# Designing a minibinder for a DUF4879 domain-containing protein

The target was a DUF4879 domain-containing protein from Bacillota.

Target sequence: MKFTKLFSFLLVMVMMFSFTTSTTLAASSSKTVTSRDTMSLSLAKQASGDSNVITFNFSGLPSDAVVTKVVVDANSGITYGGNGAIVSNRVHIKNESMDNYTFAPWGSLNKTEITTGVIGKPAAGTWSIYYNGTNVSTLGSAWKSYASPKLTVYYSY

Starting binder: MELLRKILEEFLKAGNVEGVIDIIAEQMKMSSGDKEYVNGLKKLAKELGIDEKKLEERVKEVMSQ

All structures were computed, and each swap's effect was judged from the predicted interface rather than measured.

## Helix 2 of the binder

Round 1 swapped the binder's glutamate 26 to methionine, and predicted binding fell sharply. Glu26 had formed a salt bridge with the target's Lys144 and a hydrogen bond with its Asn110. Methionine has similar reach but no charge, so it was probably a poor partner for these polar groups. The variant could not be placed reliably on the target.

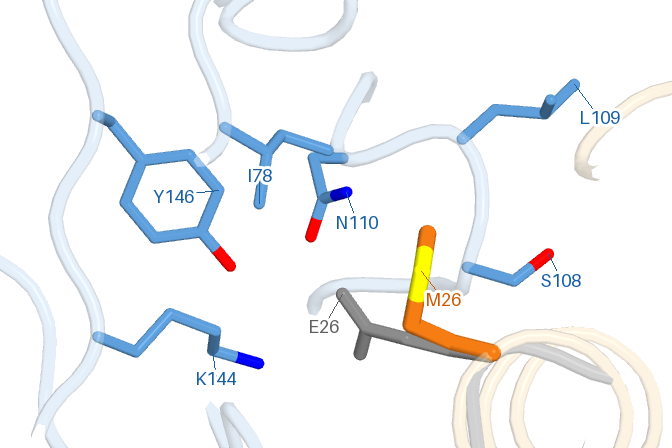
Glutamate 26 to methionine, overlaid on the earlier pose near the target's Asn110 and Lys144, with the old side chain gray, the new one orange and target residues blue. The close-ups each come from a single predicted structure, whose polar contacts are dashed; the description keeps to bonds found in a majority of the models.

Round 2 swapped glutamate 18 to aspartate, which improved predicted binding and gave a new running best. Neither side chain made lasting contact with the target, and the binder's Glu26 lost its hydrogen bond to Asn110. The contacts did not explain the gain.

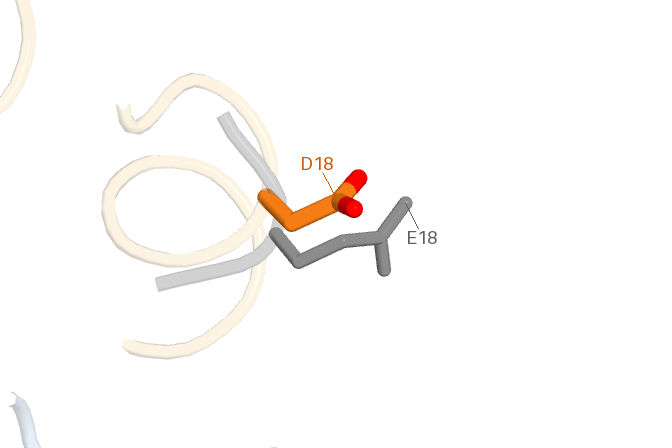
Glutamate 18 to aspartate, with no target residue near enough to draw.

In round 3, glutamate 26 to proline greatly reduced predicted binding. The salt bridge to the target's Lys144 gave way to contacts with its Tyr80 and Gly84. The binder shifted, and its Leu3 left the target's Gln46 and Thr134. Besides lacking charge, proline cannot donate a backbone hydrogen bond, so it may have strained the helix.

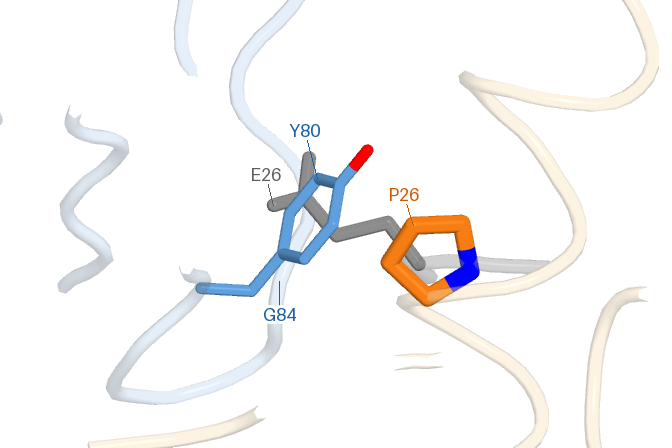
Glutamate 26 to proline beside the target's Tyr80 and Gly84, with the old binder overlaid on the new pose.

## The binder's tail and helix 3

Round 4 took the binder's last residue, glutamine 65, to valine, and predicted binding was reduced. Glutamine had hydrogen-bonded to the target's Asn75 and rested against its Leu109, whereas valine only grazed Asn75. The binder's Val62 picked up contact with Leu109, but its Asp22 lost a hydrogen bond to the target's Ser108. A longer, polar side chain seemed better suited to this spot.

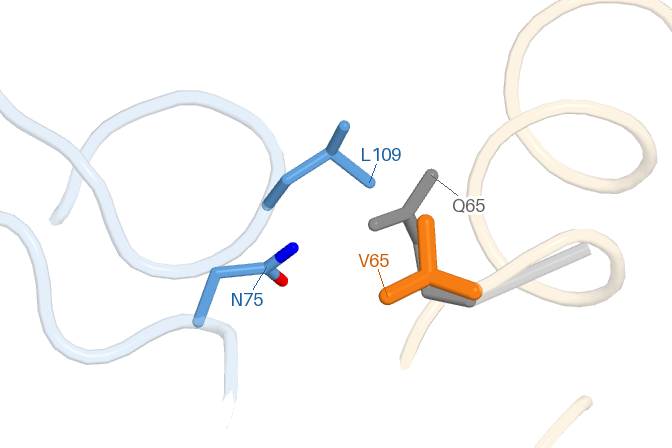
Glutamine 65 to valine, with the target's Asn75 and Leu109.

Predicted binding also declined in round 5, with tyrosine 37 to tryptophan in helix 3. Both rings merely brushed the target's Val136, so the contacts offered no clear cause. The larger ring may have fitted less well within the binder itself.

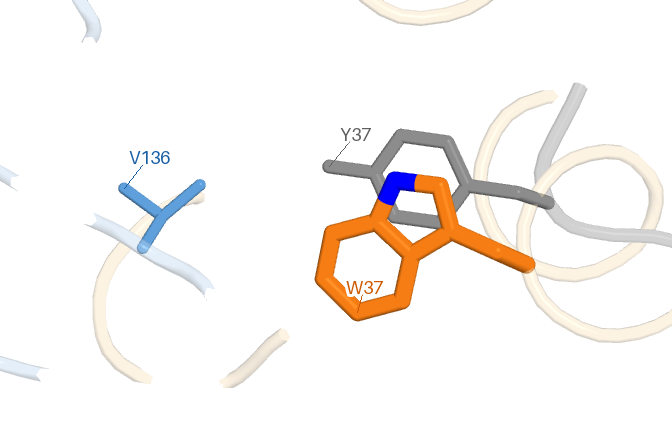
Tyrosine 37 to tryptophan near the target's Val136.

## Along the face of helix 2

Round 6 repeated glutamate 26 to methionine, now alongside Asp18, and predicted binding again dropped steeply. The variant had no dependable placement. Since the running best already lacked the hydrogen bond to the target's Asn110, the result pointed more directly to the value of the salt bridge with Lys144.

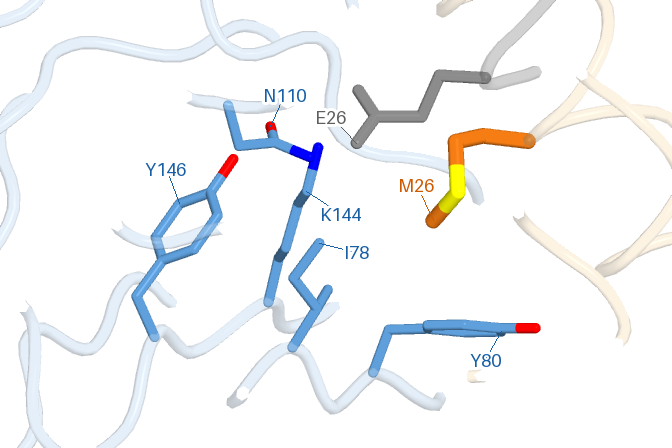
Glutamate 26 to methionine, with the target's Tyr80, Asn110 and Lys144.

Glutamine 27 to arginine, in round 7, brought a large reduction in predicted binding. Gln27 had lain against the target's Val87 and hydrogen-bonded to the backbone of its Gly84. With arginine, the binder's position became uncertain. A longer, positively charged side chain may have been hard to accommodate so close to the target's backbone.

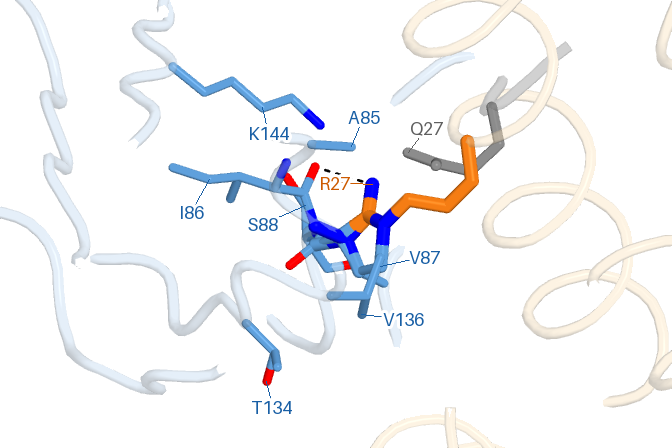
Glutamine 27 to arginine among the target's Ala85, Ile86, Val87 and Lys144.

Round 8 swapped glycine 19 to valine. Predicted binding improved, and the swap joined Asp18 in the running best. Glycine, with no side chain, had made no consistent contact, while valine settled against Gly107 and Ser108 in a target loop. Filling this space apparently outweighed the loss of a hydrogen bond from the binder's Asp22 to the backbone of Ser108.

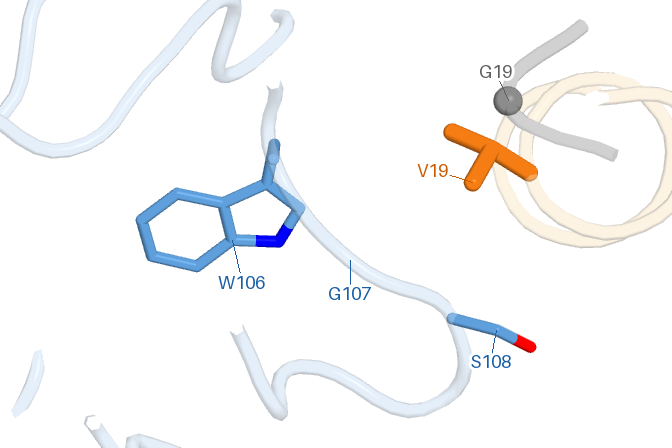
Glycine 19 to valine beside the target's Trp106, Gly107 and Ser108.

With methionine 30 to valine in round 9, predicted binding improved and the swap was carried forward. Valine kept methionine's contacts with the target's Tyr80 and Gly84. The difference appeared one helical turn away, where the binder's Glu26 now leaned against Tyr80 and hydrogen-bonded to it. The shorter side chain may have made room for that pairing, so a swap's benefit could lie with a neighbor.

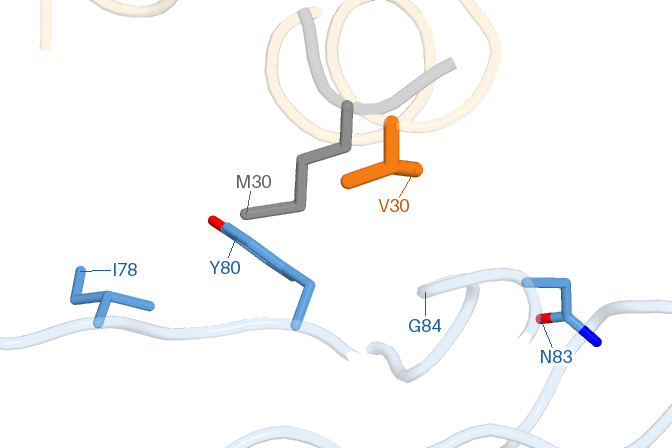
Methionine 30 to valine, with the target's Ile78, Tyr80, Asn83 and Gly84.

Round 10 changed aspartate 22 to arginine, at a heavy cost to predicted binding. Asp22 had hydrogen-bonded to the target's Ser108 and to the backbone of Leu109; arginine only lay against Ser108. The binder's Val19 also lost its loop contacts, and Glu26 its hydrogen bond to Tyr80. Replacing a short hydrogen-bond acceptor with a long donor probably unsettled this whole stretch.

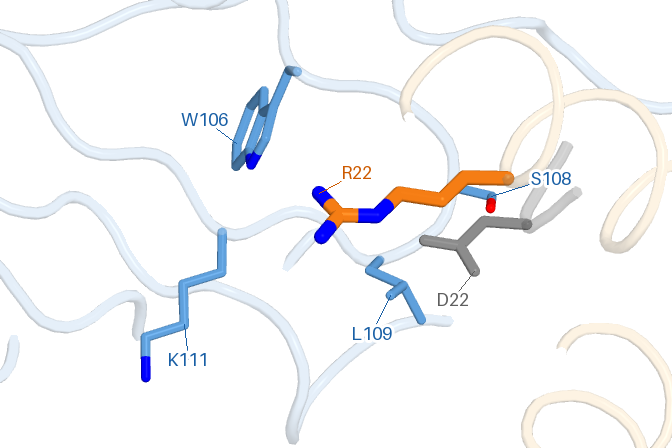
Aspartate 22 to arginine near the target's Trp106, Ser108, Leu109 and Lys111.

## Helices 1 and 2 against the target's surface

In round 11, leucine 4 to phenylalanine reduced predicted binding severely. Leu4, in helix 1, had made a hydrophobic contact with the target's Val136, and the variant found no convincing position. Phenylalanine is hydrophobic too, which suggested that size and shape mattered here.

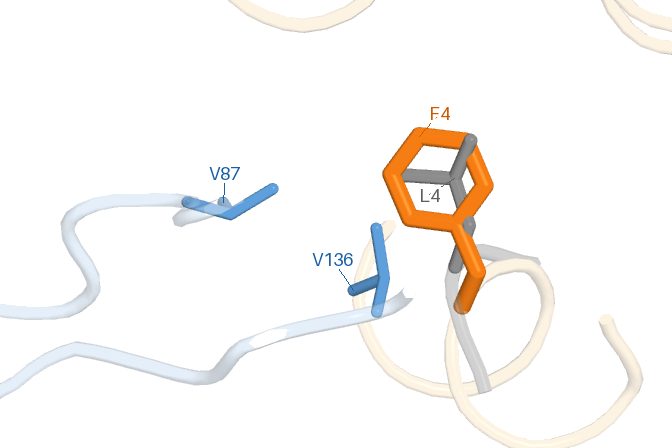
Leucine 4 to phenylalanine, overlaid on the earlier pose with the target's Val87 and Val136.

Round 12 swapped the neighboring leucine 3 to tryptophan, and predicted binding was far lower. Leu3 had nestled against the target's Gln46, Thr134 and Val136. With tryptophan, the complex could not be modelled with confidence, plausibly because the broad, rigid ring did not fit where leucine had.

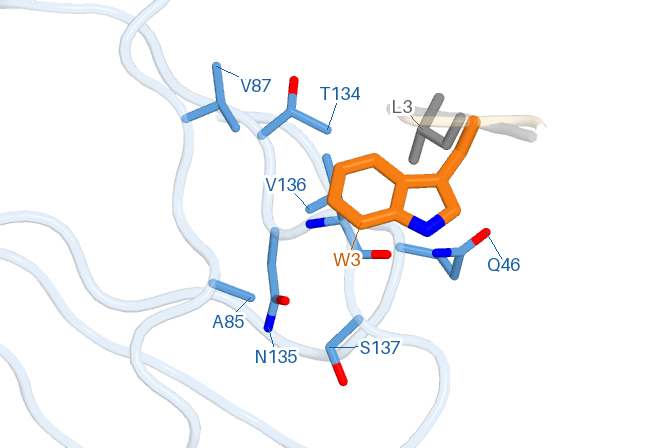
Leucine 3 to tryptophan, overlaid on the earlier pose near the target's Gln46, Thr134 and Val136.

Round 13 returned to helix 2 with isoleucine 23 to asparagine, which reduced predicted binding. Isoleucine had sat against the target's Val87, which asparagine scarcely reached. A smaller, polar side chain likely covered this hydrophobic patch less well.

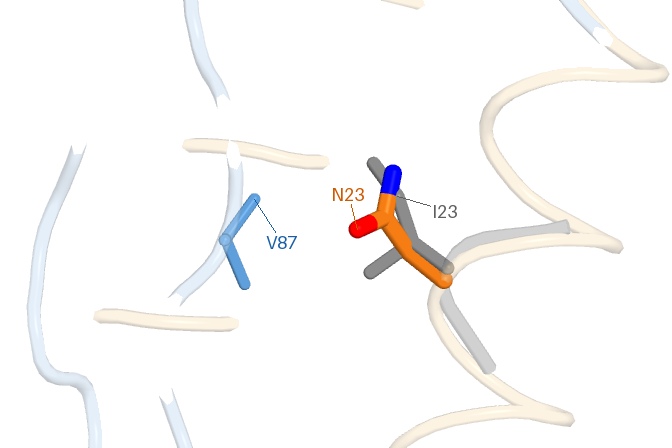
Isoleucine 23 to asparagine opposite the target's Val87.

Glutamine 27 to leucine followed in round 14, with a steep fall in predicted binding. In the running best, Gln27 only skimmed the target from Gly84 to Val87 and at Val136, yet the leucine variant had no reliable placement. Such light contacts did not account for so large a loss. Together with the arginine result, it suggested a need for glutamine's particular shape and neutral, polar tip.

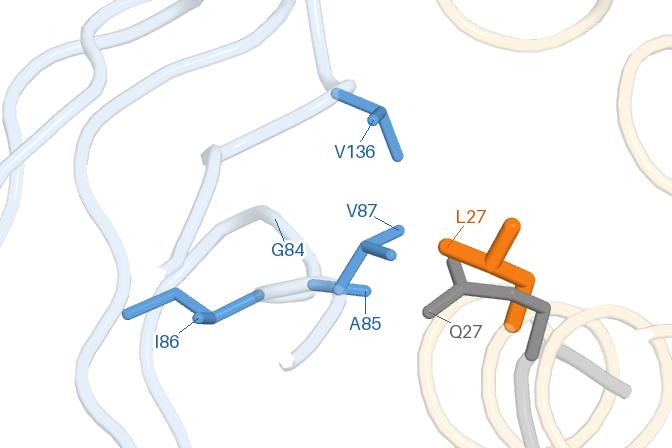
Glutamine 27 to leucine, with the target's Gly84, Ala85, Ile86, Val87 and Val136.

Round 15 shortened glutamate 26 to aspartate, and predicted binding was greatly reduced. Aspartate kept the salt bridge with the target's Lys144 but lay against Ser108, giving up the contact and hydrogen bond with Tyr80. The binder's Val19 lost its loop contacts, and Asp22 its hydrogen bond to Ser108. Charge alone was evidently insufficient, and glutamate's extra carbon probably let it reach both Lys144 and Tyr80.

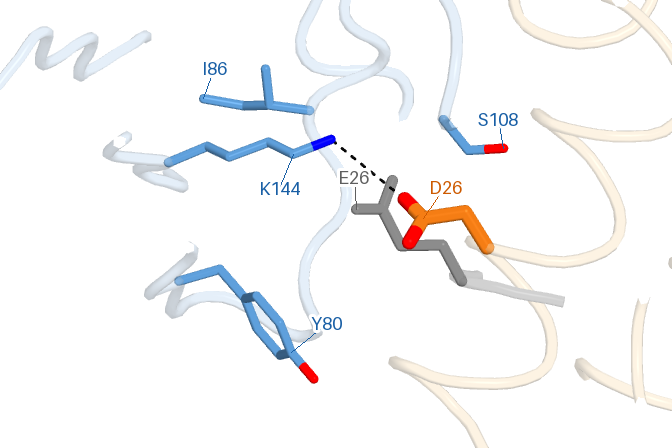
Glutamate 26 to aspartate among the target's Tyr80, Ile86, Ser108 and Lys144.

Lysine 29 to glutamate, in round 16, also produced a large drop in predicted binding. Either side chain made only glancing contact with the target's Tyr80. Farther away, the binder's Val19 left Gly107 and Ser108, and Asp22 lost its hydrogen bond to the backbone of Leu109. One possible cause was repulsion between the new negative charge and the binder's nearby Glu26.

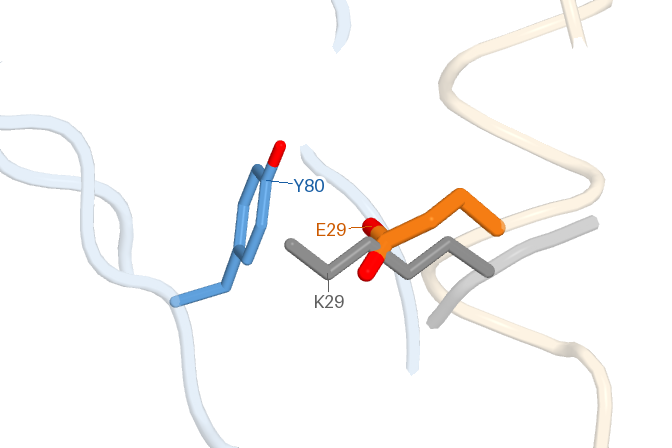
Lysine 29 to glutamate beside the target's Tyr80.

Round 17 swapped leucine 4 to glutamine, sharply reducing predicted binding. Leucine had rested on the target's Val136, while the variant's position was left in doubt. With both an aromatic and a polar replacement faring badly, the site appeared to favor a medium-sized aliphatic side chain.

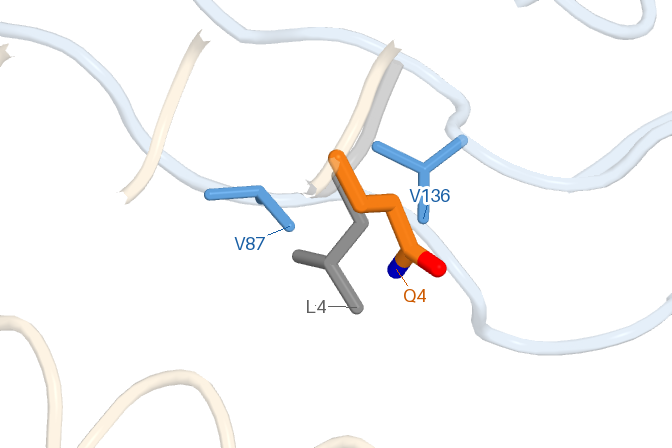
Leucine 4 to glutamine, overlaid on the earlier pose with the target's Val87 and Val136.

In round 18, phenylalanine 11 to tryptophan lowered predicted binding by a wide margin. Phe11 had lain against the target's Asn89, but tryptophan met Pro105 instead, and the binder's Val19 lost contact with Gly107 and Ser108. The larger ring may have nudged the binder away from that loop.

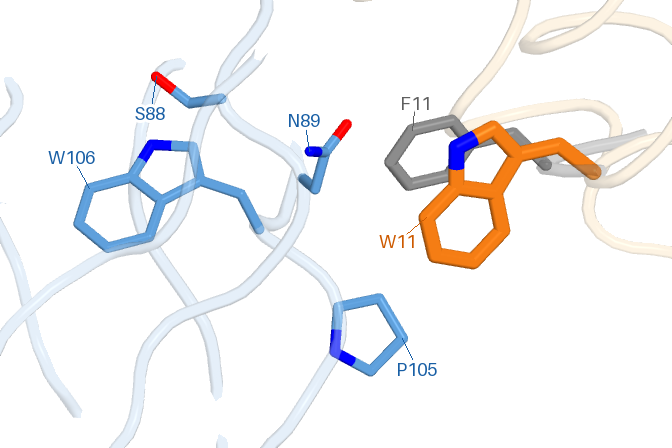
Phenylalanine 11 to tryptophan, with the target's Ser88, Asn89, Pro105 and Trp106.

## What the target wants from a binder

The best design overall came from round 9 and carried Asp18, Val19 and Val30. Its predicted binding was greatly improved over the start, and its interface was modelled with confidence.

Final binder: MELLRKILEEFLKAGNVDVVIDIIAEQMKVSSGDKEYVNGLKKLAKELGIDEKKLEERVKEVMSQ

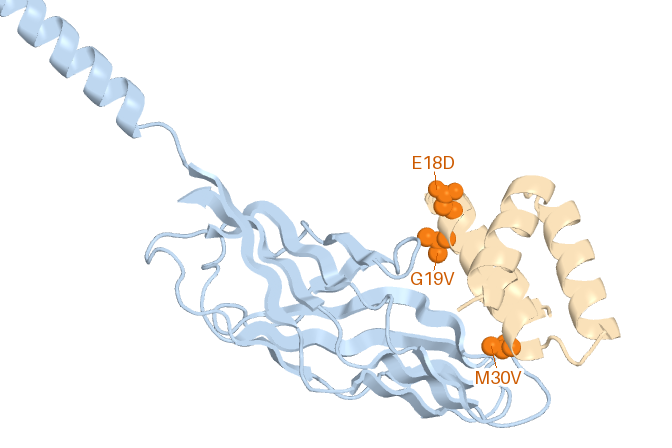
The final complex, with the target pale blue, the binder pale orange and the side chains that differed from the start as orange spheres.

On helix 1, the predictions favored closely fitting hydrophobic side chains: Leu3 and Leu4 around the target's Val136, and Phe11 against its Asn89. The binder's Ile7 also met Thr134, and its Arg58 on helix 4 met Leu109, though neither was varied.

On helix 2, they favored branched hydrophobic residues, with Val19 at the target's Gly107 and Ser108, Ile23 at Val87, and Val30 at Tyr80 and Gly84. Between these, they favored two acids: a short Asp22 bonding to Ser108 and the backbone of Leu109, and a longer Glu26 joining Tyr80 and Lys144. The binder's Asp18, Gln27, Lys29, Tyr37 and Gln65 were also preferred to the alternatives tried, despite little or no contact in the final model.

The predictions argued against larger rings at binder positions 3, 4, 11 and 37, polar replacements at 4 and 23, charge reversal at 22 and 29, and giving up glutamine at 27 or 65. At position 26, they favored keeping both the charge and the length of glutamate.